Designing a minibinder against a carboxypeptidase family protein from Nonlabens

The target is a Nonlabens carboxypeptidase family protein: MKFSTLFVLTLTFLSLWRCASDVDDVEVNGVVLDGKTNLPVHNATINMECWYYGNSPDESYEGSVIKSVKTNRDGTYQLTFSKGAFLSFTINAYTYEDQDFGEYVNTEEVNLTTRLK

The starting binder is: QPFDEEMVETMRMIVSEMVEVIRENGELTHKQLSKVFKRVRKKVPHVQPDLWRDIVFFMFMLYMKAKRKGGVTVEAVEAEFEKMLRENQ

Predicted complex (target, then binder):
């Protein structure tokens, strides 16, 4: 058996196994803006649930952690999670309708810009 | 972007199993939802991993919306799914 043939079969087999994985030490840096004026929305409440796969072999989320924070005067906020793959969040802000959002976690630093209607 | 036929078909399978679990147990917890995904994933091995990730994403969004609106009932799941399809046609 030639070396290249065995190596190719091994790599092909491994590449067919796409495992769901979490990102460790997730830092979410976000800003909330008014969708019409693009001005920052102060004192908006972010309710964020960070879902993680854990050791799930079936590529579904095993559990979550939920955290809340209010936006600063410049509309910014920060939340951290020890691990995750998906963010489900709501933003509650005076005079705006409640809105639901979802975002994949693909990197340790998640930068979000959200415009409220 | 509209959902393609394969995605919708797989989502319908997931919703059907979610409804069955609710009817049998009176509730659908996150752990039960994970088992639904496990069972359906085995039935659709041809679904590409990236598409499956998107399916799970939208089904978890559906589950979370139902939960926030007072509970994961058959009515809530079906209503949220119909809304999701209308909005992503």
């Amino acid at each position: 058996m030639k070396f290249s043939t065995l190596f190719v079969l091994t790599l092909t087999f491994l590449s067919l196994w796409r495992c769901a994985s979490d990102v460790d030490d997730v830092e979410v840096n976000g800003v909330v803006l008014d969708g019409k004026t693009n001005l920052p929305v102060h004192n908006a409440t972010i309710n964020m649930e960070c879902w993680y796969y854990g050791n799930s072999p079936d590529e579904s989320y095993e559990g979550s952690v939920i955290k809340s924070v209010k936006t600063n005067r410049d509309g910014t906020y920060q939340l951290t999670f020890s691990k995750g793959a998906f963010l489900s969040f709501t933003i509650n802000a005076y005079t705006y309708e409640d809105q639901d959002f979802g975002e994949y976690v693909n990197t340790e630093e998640v930068n979000l810009t959200t415009r409220l209607k | 972007q509209p959902f393609d036929e394969e995605m919708v078909e797989t989502m319908r399978m997931i919703v059907s199993e979610m409804v069955e679990v609710i009817r049998e147990n009176g509730e659908l917890t996150h752990k039960q939802l994970s088992k639904v995904f496990k069972r359906v994933r085995k039935k659709v091995p041809h679904v590409q991993p990236d598409l499956w990730r998107d399916i799970v994403f939208f089904m978890f969004m559906l589950y979370m919306k139902a939960k926030r609106k007072g509970g994961v009932t058959v009515e809530a799941v079906e209503a949220e799914f119909e809304k999701m399809l209308r909005e992503n046609q």

All structures here, and all judgments of whether a change strengthens or weakens binding, are computed rather than measured.

1. What happens with the binder replacements R41K and F57L, when R41 only grazes target E59 and F57 lies against target F86, G102, E103 and Y104? Predicted affinity falls, and the starting binder remains the working design. The mutant cannot be placed reliably on the target. Leucine may cover that strand surface less well than a flat ring, though its effect is not separated from that of R41K.

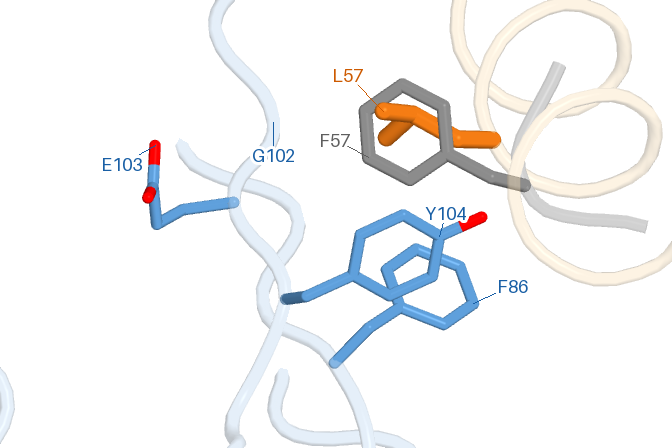
F57L is shown with target F86, G102, E103 and Y104, with the old side chain gray, the new one orange and target residues blue. The close-ups each come from a single predicted structure, whose polar contacts are dashed; only those that persist from model to model count as bonds in the text.

2. Binder H30 rests on target W51 and E62 and hydrogen-bonds to the Y61 backbone, while binder W52 touches target E59, so what do H30T and W52R do? They lower predicted affinity, and neither is kept. No dependable structure emerges to explain why. Threonine may be too short to reach histidine's partners, or arginine may be a poor substitute for tryptophan's broad ring.

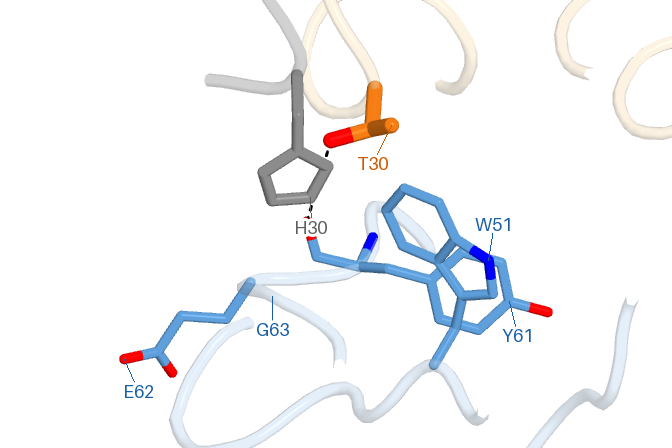
H30T appears beside target W51, Y61, E62 and G63.

3. How does the binder fare with K38F, R53E, V56L and F60L? K38 has no lasting partner, while on helix 3, R53 meets target Y104, V56 meets Y61, and F60 meets W51 and Y61. Predicted affinity falls. The mutant's position on the target is uncertain, and no single replacement can be blamed.

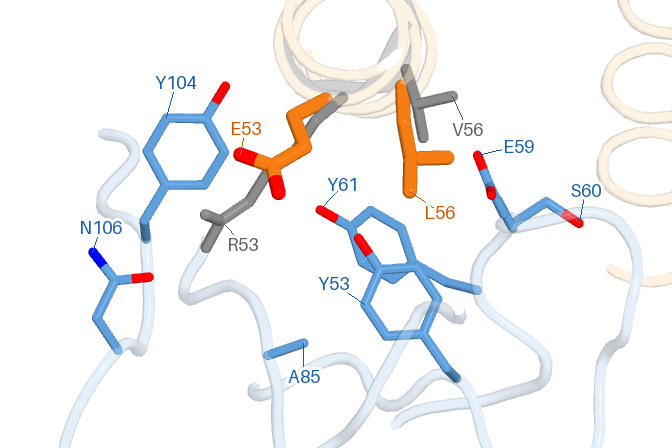
R53E and V56L are overlaid on the earlier design's pose, near target Y61, A85, Y104 and N106.

4. What about F37Y and R68N, given that binder F37 touches target S60, and binder R68 lies against target T90 and forms a salt bridge with D100? The result is a fall in predicted affinity, with no trustworthy model of the complex. Short, neutral asparagine cannot make that salt bridge, which is a plausible cost, although the new tyrosine hydroxyl could also matter.

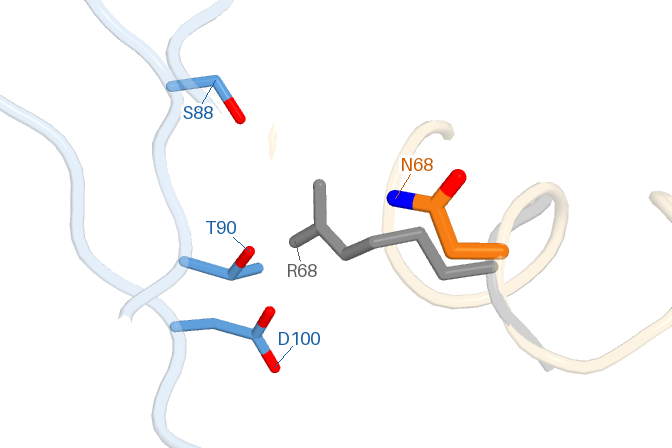
R68N, laid onto the earlier design's pose, is shown with target S88, T90 and D100.

5. What if R68F comes with S34T, replacing both the arginine paired with target D100 and a serine that hydrogen-bonds to the backbone of target Y61? Predicted affinity falls, and the new contacts cannot be read with confidence. Phenylalanine, like asparagine, removes the positive charge facing an aspartate, but the two replacements are not tested apart.

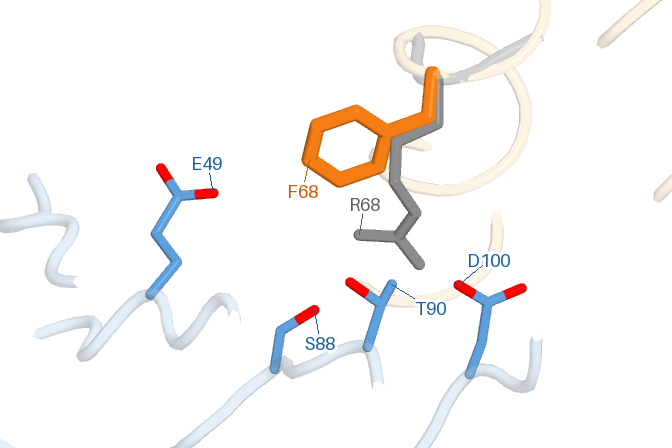
R68F is superimposed on the earlier design's pose beside target E49, S88, T90 and D100.

6. Binder K38 has no steady hold on the target, whereas D54 hydrogen-bonds to target Y104, so what follows from K38G and D54Q? Predicted affinity drops, leaving the starting binder as the working design. No clear binding arrangement is found. Glycine may loosen helix 2, and the longer glutamine may be badly placed for the hydrogen bond.

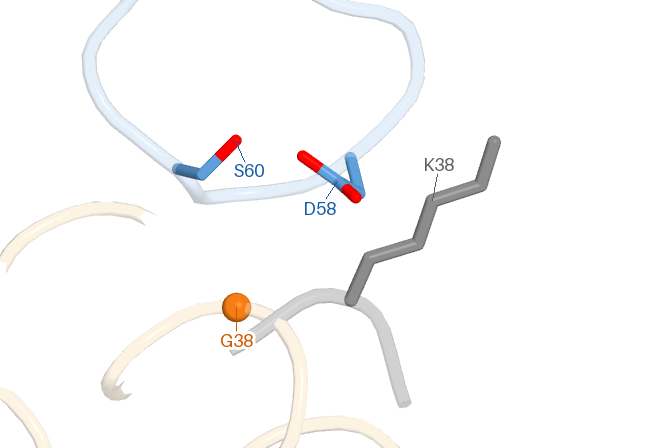
K38G is drawn with target D58 and S60.

7. What is the effect of F60A and K67R, where binder F60 presses on target W51 and Y61 and K67 has no regular partner? Predicted affinity rises, and this mutant becomes the working design. A60 sits against target W51 and F86, and R67 forms a salt bridge with target E49. Binder H30 gains a hydrogen bond to E49 too, while binder F37 reaches target Y61 and V56 reaches F86. A smaller residue at 60 may let the helices settle among the target's rings, though the new charge pair could equally explain the gain.

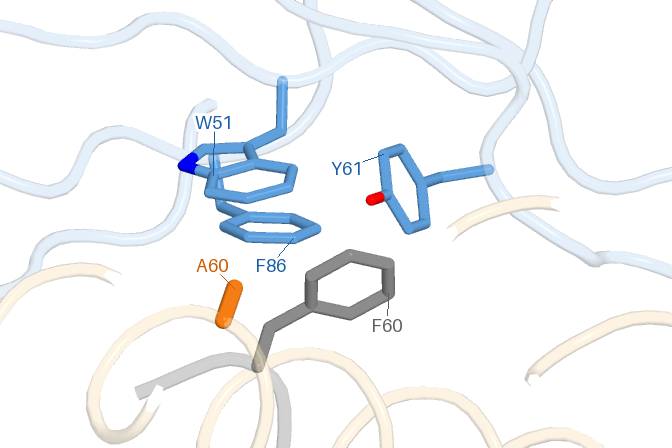
F60A is shown among target W51, Y61 and F86.

8. How do W52Q and D54V affect a binder whose W52 lies on target E59 and hydrogen-bonds to its backbone, and whose D54 bonds to target Y104? Predicted affinity falls sharply, so both are dropped. The complex is too uncertain to inspect, but valine has no side-chain group for hydrogen bonding and glutamine lacks tryptophan's surface, so both sites may suffer.

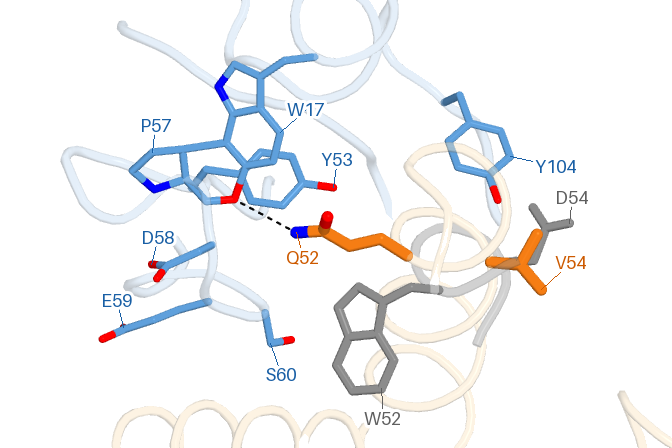
W52Q and D54V appear with target residues including D58, E59, S60 and Y104.

9. Binder L33 touches target W51 and Y61, and R68 touches target T90 and forms salt bridges with D98 and D100, so what comes of L33I and R68H? Predicted affinity falls. I33 makes no lasting contact, while H68 keeps T90 but offers D100 only a hydrogen bond. A new salt bridge from binder R41 to target E59 apparently cannot make up for the lost packing and charge pairing.

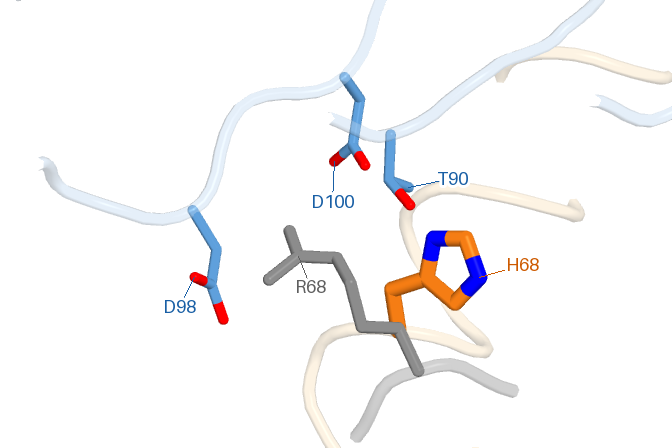
R68H is drawn beside target T90, D98 and D100.

10. What do R53E and K65Q bring about? Binder R53 leans on target Y104 and hydrogen-bonds to N106 and the A85 backbone, and binder K65 touches target D100. The mutant's predicted affinity is lower. E53 touches target C19 and Y104 without those hydrogen bonds, Q65 still meets D100, and binder P49 picks up target L16. The missing bonds may be responsible, as may the loss of positive charge against an acidic target.

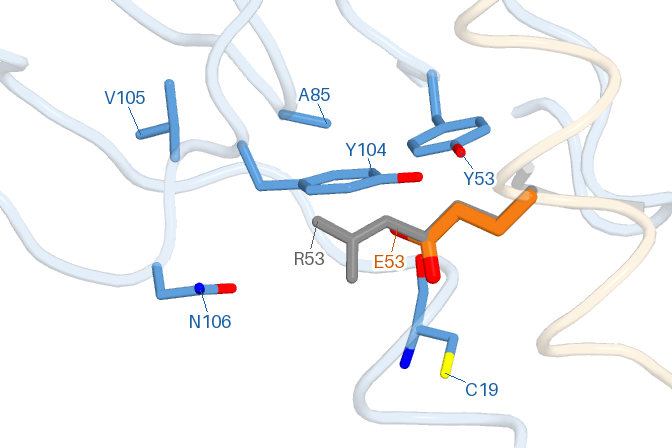
R53E is shown with target residues including C19, A85, Y104 and N106.

11. What happens when S34V replaces the serine bonded to the backbone of target Y61, and A60V replaces the alanine against target W51 and F86? Predicted affinity rises greatly, and both pass into the working design. Both valines contact W51, and V60 retains F86. Binder F37 shifts from target Y61 to W51, R41 gains target S60, and W52 gains Y61, although W52 loses its bond to the E59 backbone and K65 leaves D100. Closer hydrophobic packing around W51 probably outweighs the lost hydrogen bonds, but the credit cannot be divided between the valines.

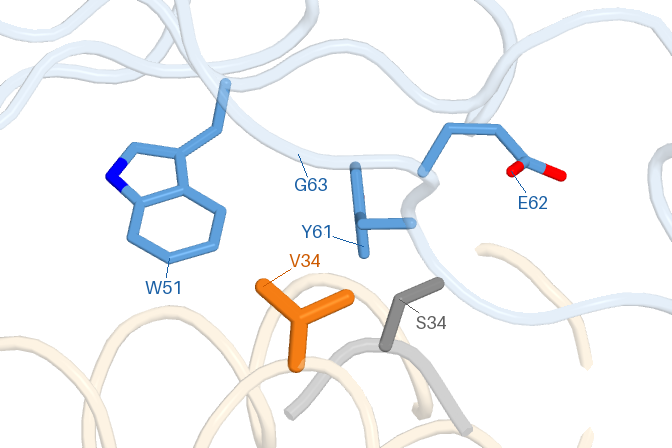
S34V appears with target W51, Y61, E62 and G63.

12. How does the set H30R, M64V, V74A and M84L perform? Binder H30 touches target W51 and hydrogen-bonds to E49 and S64, M64 lies on target S88, F89 and D100, and V74 and M84 on helix 4 have no steady target partners. Predicted affinity rises, and the working design takes all four. R30 forms a salt bridge with target E49 and touches I66, while V64 keeps only D100. Binder K38 gains a salt bridge with target D58, M61 gains contact with D100, and R53 leaves A85. Better pairing with acidic residues is a likely reason, though no replacement is isolated.

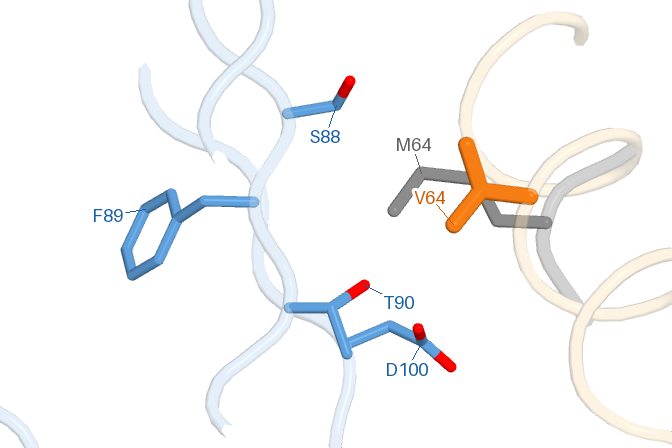
M64V is drawn with target S88, F89, T90 and D100.

13. What results from K31E, at a binder position without steady contact, together with F57Y, on the ring that covers target F86, G102, E103 and Y104? Predicted affinity falls. Y57 keeps all those partners except E103. Binder V34 moves from target W51 to Y61 as R30 meets W51, and binder K38 trades its D58 packing and E62 salt bridge for a hydrogen bond to target S56. The added hydroxyl may nudge the binder out of position, and the added negative charge may also hurt.

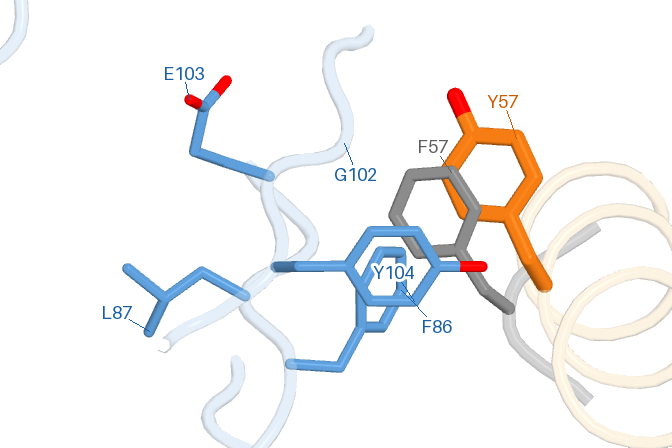
F57Y is shown against target F86, L87, G102, E103 and Y104.

14. What about K42L, P49I, F57L and V60R together? Binder K42 only brushes target D58, P49 has no regular partner, F57 covers target F86 and G102 through Y104, and V60 sits on target W51 and F86. Predicted affinity falls steeply, and no reliable complex is obtained. A long, charged arginine probably fits poorly between those aromatic rings, though F57L, also present in the first mutant, may contribute.

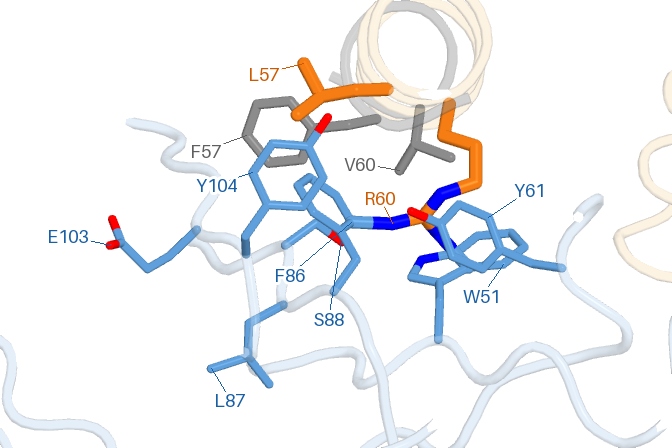
F57L and V60R appear with target residues including W51, Y61, F86 and Y104.

15. How does F57Y, at the ring lying on target F86 and G102 through Y104, behave alongside E78K, at a helix 4 position with no steady target contact? The fall in predicted affinity is large. K78 finds no partner, and Y57 again lacks target E103. Binder V34 loses target W51 and K38 loses its E62 salt bridge, despite new contacts from binder P49 and W52 to target E59. The repeated pattern points toward the tyrosine, but the contacts do not explain why this fall is larger than with K31E.

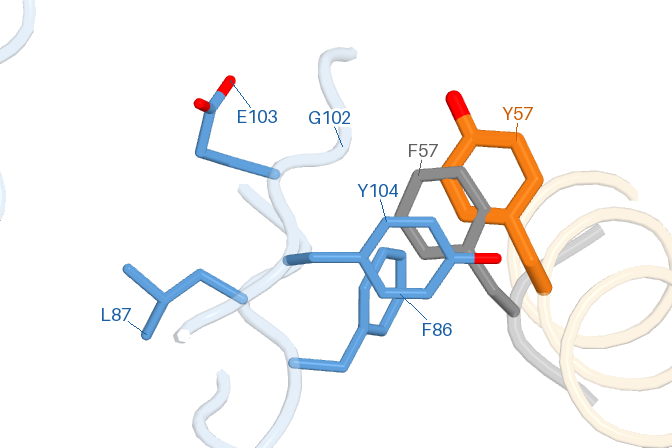
This mutant's F57Y is drawn with target F86, L87, G102, E103 and Y104.

16. Binder P49 has no lasting contact, while W52 hydrogen-bonds to target S60 and rests on S60 and Y61, so what do P49A and W52F do? They lower predicted affinity greatly. Both new side chains touch target E59, and F52 holds neither S60 nor Y61. Binder V34 slips from target W51 to Y61, and K38 loses its D58 salt bridge. Tryptophan's larger ring and hydrogen-bond donor may be what keep this target loop in place.

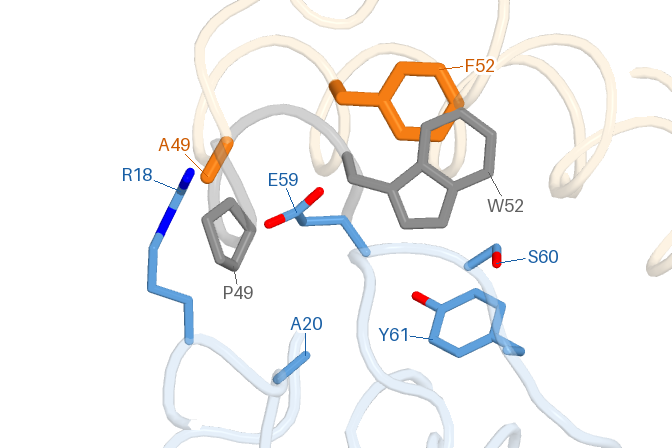
W52F and P49A are shown with target R18, A20, E59, S60 and Y61.

17. What if P49A is paired with F57Y, changing a proline without a steady partner and the phenylalanine on target F86, G102, E103 and Y104? Predicted affinity falls far below that of the working design. A49 merely skims target L16 and E59. Once more, Y57 lacks target E103, binder V34 leaves W51, and K38 loses its bridge to E62. The same shifts with different companions suggest that the hydroxyl is unwelcome, although removing the proline may carry its own cost.

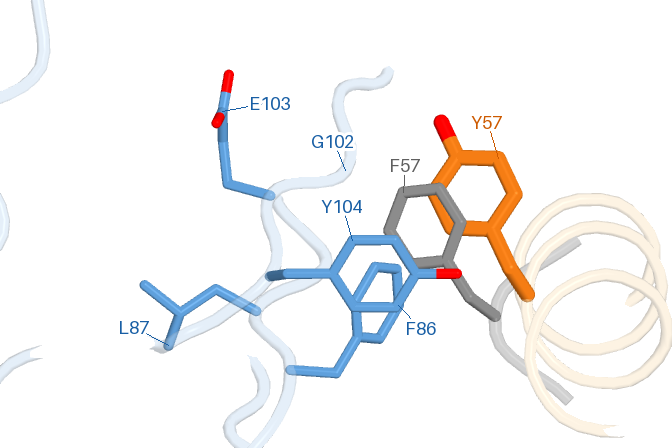
F57Y is seen next to target F86, L87, G102, E103 and Y104.

18. What follows from K38Q and M61W, when binder K38 forms salt bridges with target D58 and E62, and M61 lies along target S88, D100, F101 and G102? Predicted affinity drops sharply, and the mutant's placement is unresolved. Glutamine gives up the charge those bridges need, and rigid tryptophan may be too bulky for a site that accepts flexible methionine. Either could account for the loss.

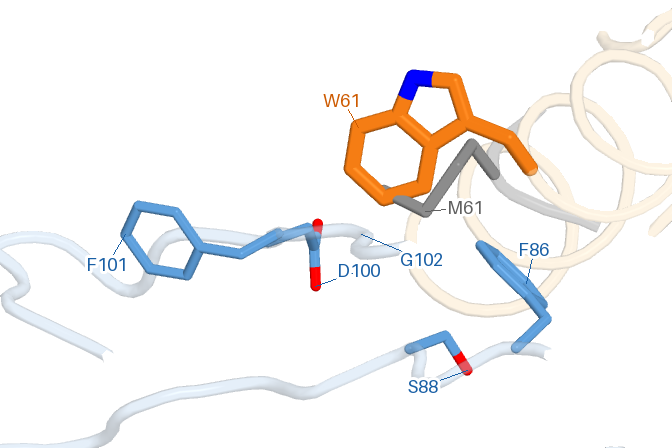
M61W appears beside target F86, S88, D100, F101 and G102.

19. How does the binder respond to R53Q and V56I, where R53 lies on target Y61 and Y104 and hydrogen-bonds to N106, and V56 touches target Y61 and F86? Predicted affinity falls a long way, and neither is kept. Q53 only grazes target C19, A20, Y53 and Y104, while I56 exchanges F86 for S60. Binder V34 also loses target W51 and K38 loses D58, although R30 gains W51 and V60 gains Y61. Shorter reach at 53, extra bulk at 56, or both may displace the helices.

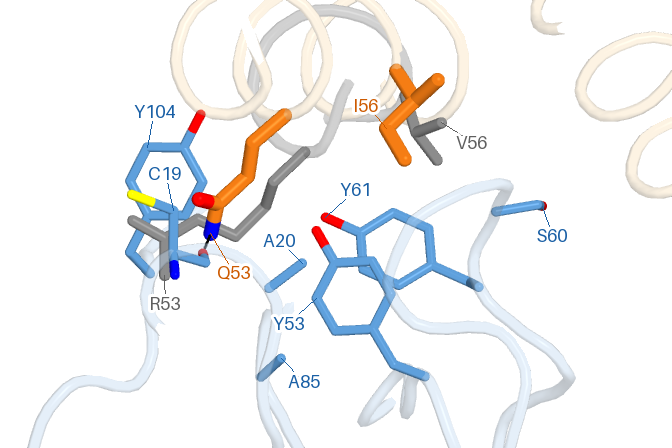
R53Q and V56I are drawn with target residues including Y53, S60, Y61 and Y104.

The best design overall is mutant 12, which carries H30R, S34V, F60V, M64V, K67R, V74A and M84L relative to the start. Its predicted affinity is far higher than the starting binder's, and its interface is modelled with confidence.

Its sequence is: QPFDEEMVETMRMIVSEMVEVIRENGELTRKQLVKVFKRVRKKVPHVQPDLWRDIVFFMVMLYVKARRKGGVTAEAVEAEFEKLLRENQ

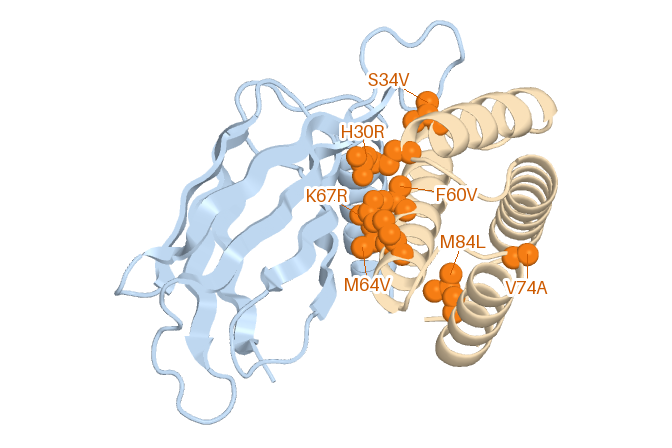
The whole final complex is shown with the target pale blue, the binder pale orange and the side chains that differ from the start as orange spheres.

What does this target want from a binder? The predictions favor an interface on helices 2 and 3 with a snug hydrophobic center: valines at binder positions 34, 56 and 60, with F37, against the target's W51, Y61 and F86. They favor phenylalanine at 57 and methionine at 61 along the target strand from D100 to Y104, and tryptophan at 52 on the loop at S60 and Y61. Around this center, they favor long, positive side chains facing the target's acids, with R30 and R67 at E49, K38 at D58 and E62, and R68 at D100. Binder R53 and D54 add hydrogen bonds to target N106 and Y104, respectively.

What is best avoided? Every mutant combines replacements, so preferences at single positions are inferred. With that caution, the predictions disfavor tyrosine or leucine at binder position 57, large or charged residues at 60, tryptophan at 61, replacing W52 or D54, and removing the positive charge at 38, 53 or 68.